Minibinder designs against a Marinobacter copper-binding protein

The target is a copper-binding protein from Marinobacter, possibly one domain of it.

Target sequence: MKIRHVFLTTALGLSLMSGLGFAQGTASSAAEPAKEQSEASIQSTGTVVATDPAKNKVTLDHEPIPELGWPRMKMPFSVAPEVDLESFSKGDKVVFSLSPAEGGHKITRIAKE

Starting binder sequence: PVEEILSILEKELIKEAEEEEEIDEDVEVRILMELFDLLEDLVKKFGASLKEANEISYRFYLIFKEIISIYKKIKKLLHHHQQ

Every structure and binding outcome here comes from computation, and none from measurement.

The first design, E10R+L32S+S69G, is far less likely to bind than the starting binder, by the model. Leu32 rests against the target's Lys74, whereas serine only grazes Pro76, and the binder moves, losing its hydrogen bonds to Gly104 and His105. Positions 10 and 69 have no lasting contact before or after, and this design cannot separate the three substitutions. The starting binder remains the parent.

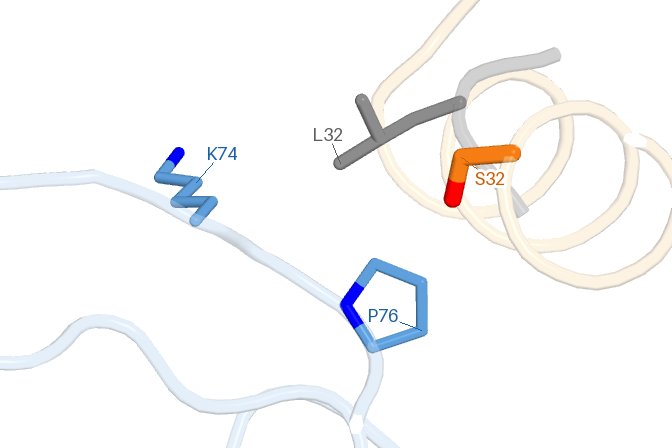
L32S near the target's Lys74 and Pro76, with the old side chain gray, the new one orange and target residues blue. Only one of the repeated predictions is pictured each time, with dashes for its possible hydrogen bonds; the discussion ignores those that don't recur across predictions.

L39T makes predicted binding much less likely. Leu39, in the binder's second helix, only brushes the target's His105, and threonine loses even that. The binder repositions, and its first helix meets the target's N-terminal stretch. A smaller, polar, beta-branched residue may disturb the binder's own packing.

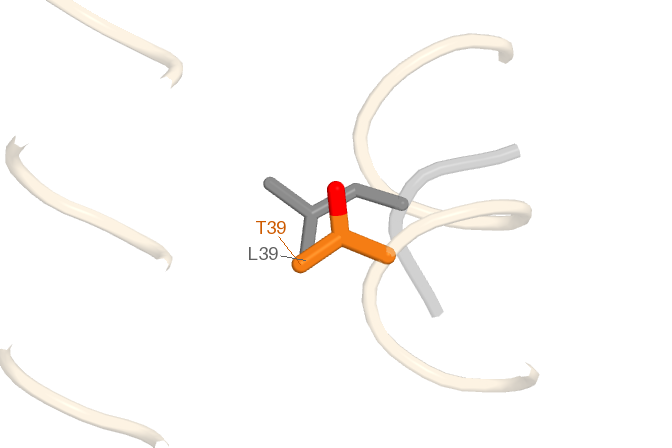
L39T, with the old binder overlaid on the new pose and no target residue near enough to draw.

With E40Q+L50H+Y58V, the modelled chance of binding falls sharply. Neutral Gln40 loses the salt bridge to the target's Lys57. His50 keeps only Glu102 of the target's Ala101 to Gly103 stretch, and Val58 touches Trp70 but no longer Pro71. The binder shifts, and any of these losses could contribute.

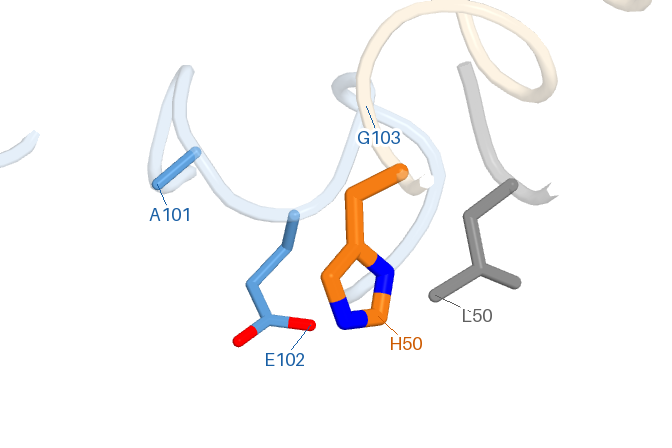
L50H by the target's Ala101, Glu102 and Gly103, with the old binder overlaid on the new pose.

E25P+L32A+N54Y is also far less likely to bind, by the model. Pro25 drops a faint contact with the target's Lys90, and Ala32 leaves Lys74. The bulky Tyr54 reaches Leu68, Pro100 and Gly103 but gives up asparagine's hydrogen bond to Gly104. Proline may also strain the second helix.

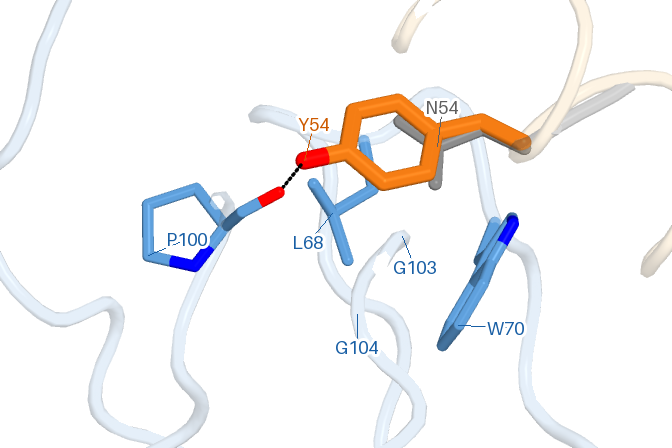
N54Y among the target's Leu68, Trp70, Pro100, Gly103 and Gly104, with the old binder overlaid on the new pose.

The model rates E25Y+F36I+S57V much less likely to bind and cannot place it reliably, so its contacts are unknown. In the parent, Phe36 covers the target's Met75 and Pro76, and Ser57 lies against Trp70 and hydrogen-bonds to His105. Isoleucine lacks the flat ring and valine the hydroxyl, either of which could matter.

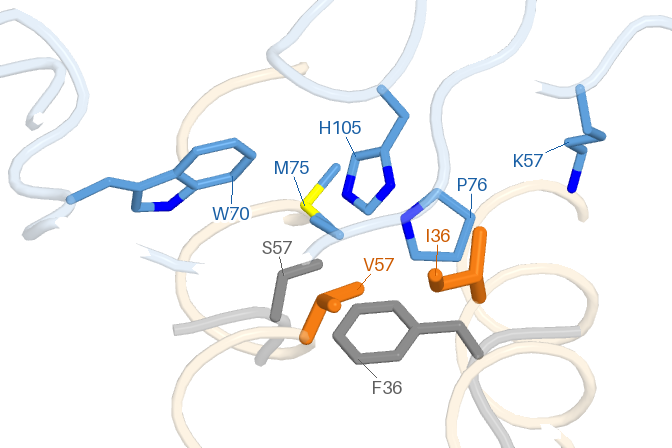
F36I and S57V near the target's Trp70, Met75, Pro76 and His105, with the variant overlaid on the parent's pose.

F36M+E40Y+Y61M likewise cuts the predicted likelihood of binding steeply, with no dependable placement. It removes the Glu40 salt bridge along with the rings that cover the target's Met73 to Pro76 strand. Flexible methionines may replace those rings poorly, though no substitution is isolated.

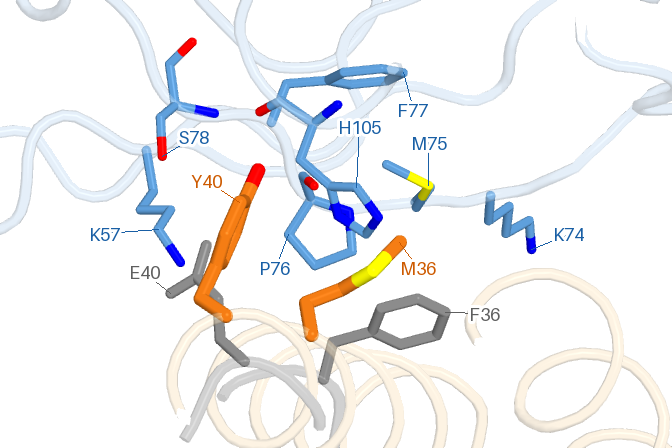
E40Y and F36M near the target's Lys57, Met75, Pro76 and Ser78, with the variant overlaid on the parent's pose.

N54H is less likely to bind, by the model. In the binder's third helix, histidine keeps the backbone hydrogen bond to the target's Trp70, touches Leu68, and bonds to His105 instead of Gly104. Binder Tyr58 loses Trp70, suggesting that the larger side chain unsettles the nearby packing.

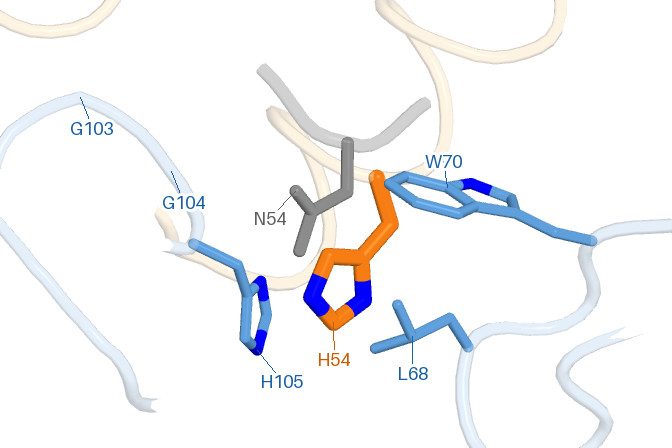
N54H among the target's Leu68, Trp70, Gly104 and His105.

E40D leaves the design far less likely to bind in the prediction. Aspartate keeps the charge but is one carbon shorter, the salt bridge to the target's Lys57 disappears, and the binder moves. Reach therefore appears to matter here as well as charge.

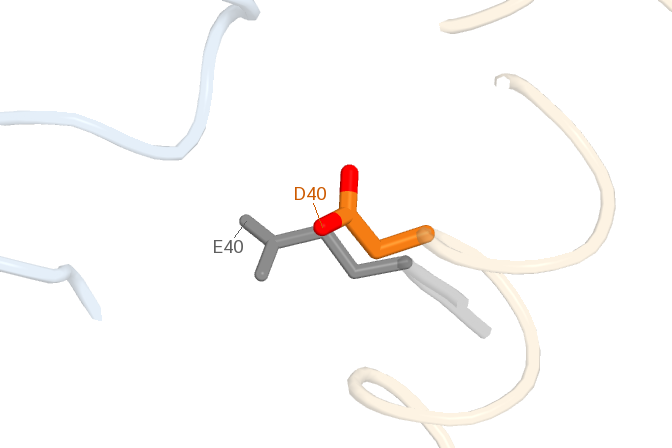
E40D, with the old binder overlaid on the new pose and no target residue within drawing range.

For E40S+N54K+S57Y, modelled binding becomes less likely. Ser40 forfeits the salt bridge, Lys54 trades the target's Gly104 for Leu68, and Tyr57 hydrogen-bonds to Gly103 instead of His105 as the binder shifts. The drop is milder than with E40D, so the new contacts may partly compensate.

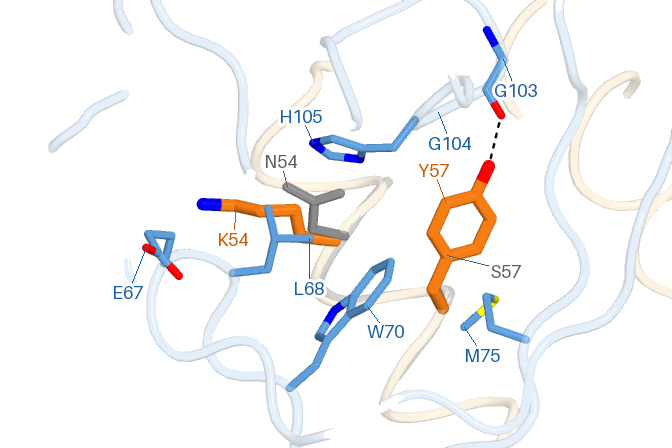
S57Y and N54K near the target's Leu68, Trp70, Gly103 and His105, with the old binder overlaid on the new pose.

L32S alone is far more likely to bind, by the model, and becomes the parent. Serine leaves the target's Lys74 and only skims Pro76, while farther along the helix binder Val43 and Lys44 meet the Glu102 and Gly103 loop. Removing bulk may let the helix seat differently. The first design also carried L32S, which implicates E10R, S69G or both in that decline.

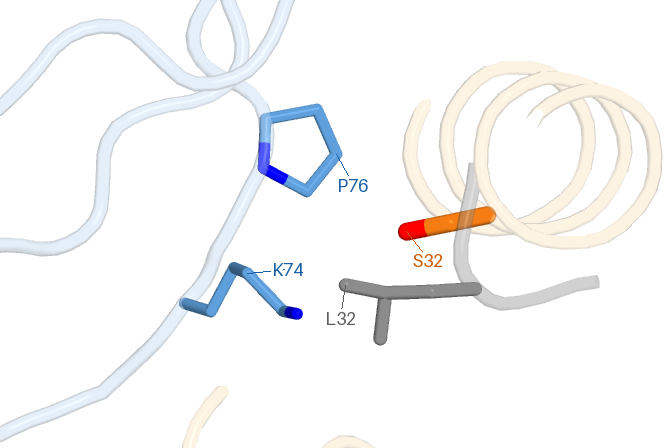
L32S beside the target's Lys74 and Pro76.

On this parent, D37L+K44M+Y58F makes predicted binding far less likely and yields no trustworthy complex. Leucine cannot form Asp37's salt bridge to the target's Lys57. Methionine removes the charge beside Glu102, and phenylalanine the hydroxyl near Pro71 and Met73. The lost bridge is a plausible but unproven cause.

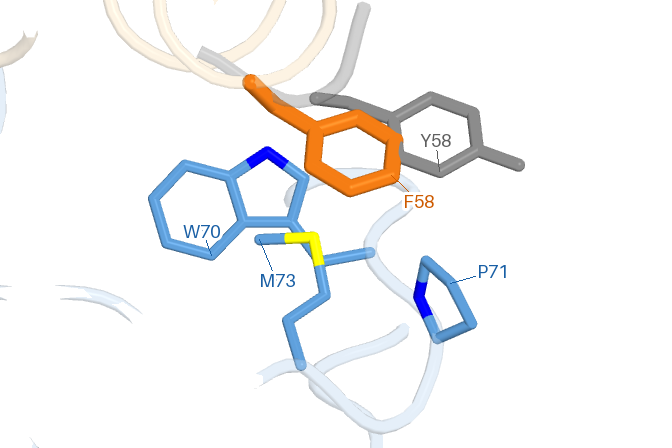
Y58F near the target's Trp70, Pro71 and Met73, with the variant overlaid on the parent's pose.

S32W is much less likely to bind, by the model. Tryptophan adds a hydrogen bond to the backbone of the target's Lys74 and lies against Met75 and Pro76, but the binder moves and its Lys44 loses Gly103. As with leucine, bulk here seems to hinder seating elsewhere.

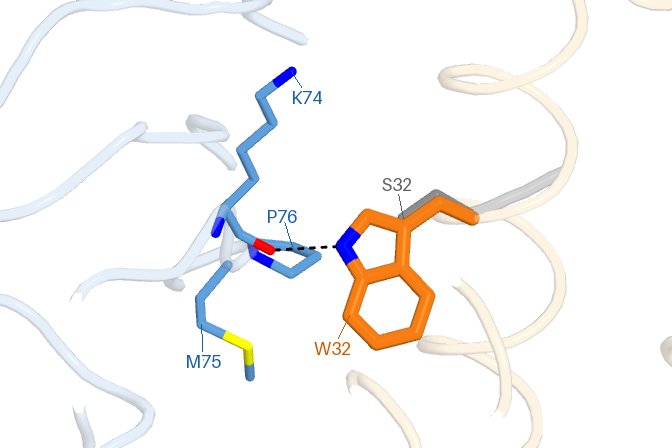
S32W against the target's Lys74, Met75 and Pro76, with the old binder overlaid on the new pose.

The computed prospect of binding drops a long way with L50V+S57N+Y61G. The shorter Val50 scarcely reaches the target's Pro100 and His105, and Gly61 removes the ring covering Met73 and Lys74. Asn57 adds Met75, but probably cannot offset so much lost packing, and glycine may loosen the helix.

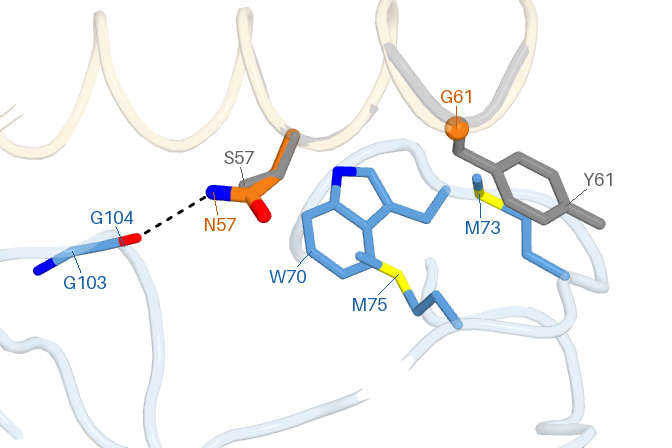
S57N and Y61G near the target's Trp70, Met73 and Met75, with the old binder overlaid on the new pose.

E19K+K44I+N54D is more likely to bind, by the model, and becomes the parent. Lys19 makes no lasting contact, Ile44 keeps the target's Glu102 and Gly103, and Asp54 keeps the hydrogen bonds to Trp70 and His105. Binder Met33 gains Thr51, but the contacts hardly explain the improvement. Aspartate may be a better partner for the histidine, though no substitution can be credited alone.

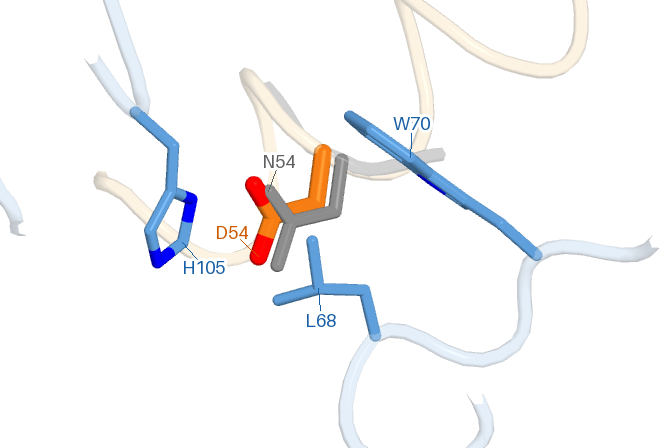
N54D beside the target's Leu68, Trp70 and His105.

D54N+S57P+Q82H lowers the modelled likelihood of binding. Asn54 keeps the same hydrogen bonds, Pro57 adds the target's Met75, and position 82 stays uninvolved. However, binder Leu50 loses Gly104 and His105, and Tyr58 loses Trp70. Proline may distort the third helix, which obscures any effect of reversing N54D.

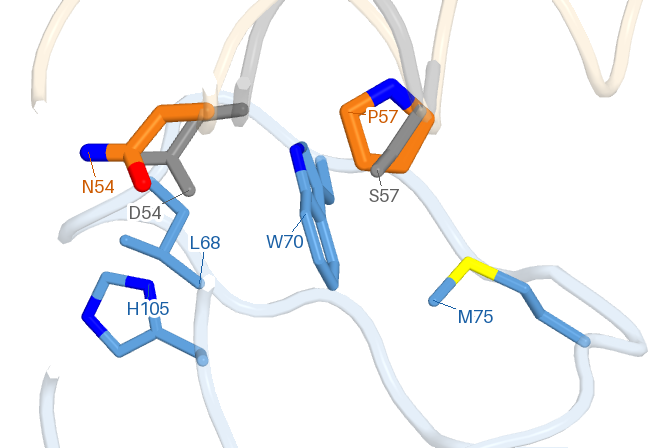
D54N and S57P near the target's Leu68, Trp70, Met75 and His105.

The model finds E25Q+M33F+I44L less likely to bind. Gln25 gives up the salt bridge that the parent's Glu25 makes with the target's Lys90. Phe33 keeps methionine's contacts and adds Pro76, while Leu44 touches the same loop as isoleucine. The lost charge pair is the most visible cost, although it is not tested separately.

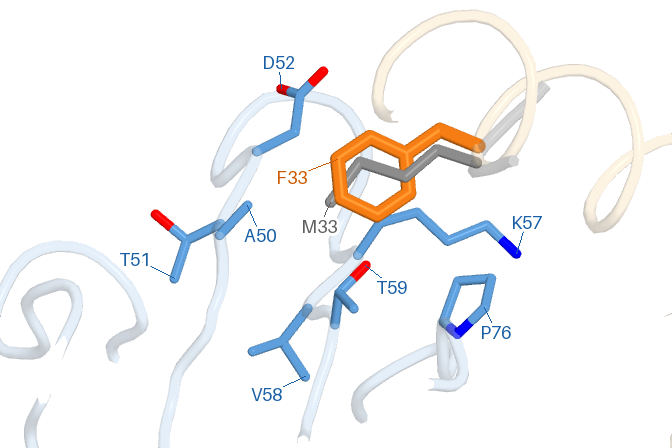
M33F among the target's Ala50, Thr51, Asp52, Lys57, Val58 and Pro76.

V29T is about as likely to bind as the parent, by the model, and is not kept. Valine only skims the target's Val49, Ala50 and Thr59, and the similarly shaped threonine skims the latter two, so this edge position seems to tolerate a hydroxyl.

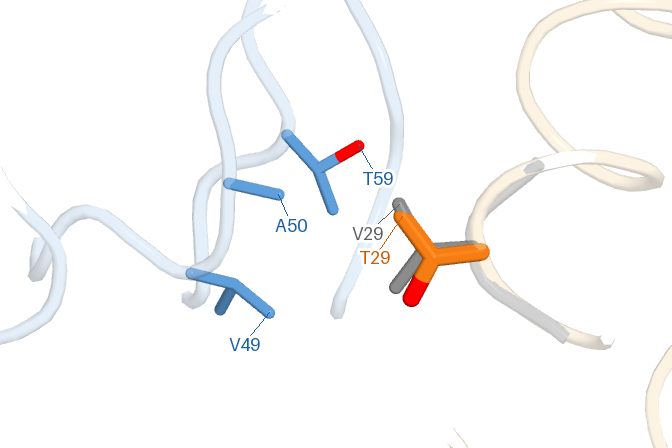
V29T near the target's Val49, Ala50 and Thr59.

The best design overall carries E19K+L32S+K44I+N54D. It is predicted to be far more likely to bind than the starting binder, with a confidently modelled interface.

Final binder sequence: PVEEILSILEKELIKEAEKEEEIDEDVEVRISMELFDLLEDLVIKFGASLKEADEISYRFYLIFKEIISIYKKIKKLLHHHQQ

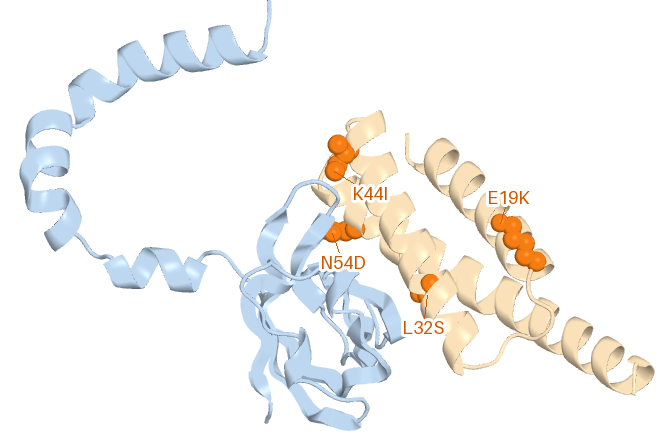
The whole final complex, with the target pale blue, the binder pale orange and side chains that differ from the start as orange spheres.

The predictions favor a binder that presents its second and third helices, with acidic side chains facing the target's lysines. Binder Glu40 and Asp37 pair with the target's Lys57, and Glu25 with Lys90. Glu40 has the clearest support, since shortening it alone is costly. Position 32 does best with a small serine rather than leucine or tryptophan.

Hydrophobic and aromatic residues carry the rest, although the evidence comes mostly from combined substitutions. Binder Met33 sits against the target's Ala50 to Asp52, Lys57 and Val58, and Phe36 covers Met75 and Pro76. Binder Tyr58 and Tyr61 span the target's Trp70 to Lys74, while Val43, Ile44 and Leu50 meet the Pro100 to His105 stretch. Near the target's Trp70 and His105, the model prefers compact polar residues, with aspartate at binder position 54 and serine at 57.

The predictions argue against removing the acidic groups or aromatic rings, enlarging positions 32 or 54, and putting proline or glycine into these helices. They also favor keeping binder Leu39, even though it makes little contact with the target.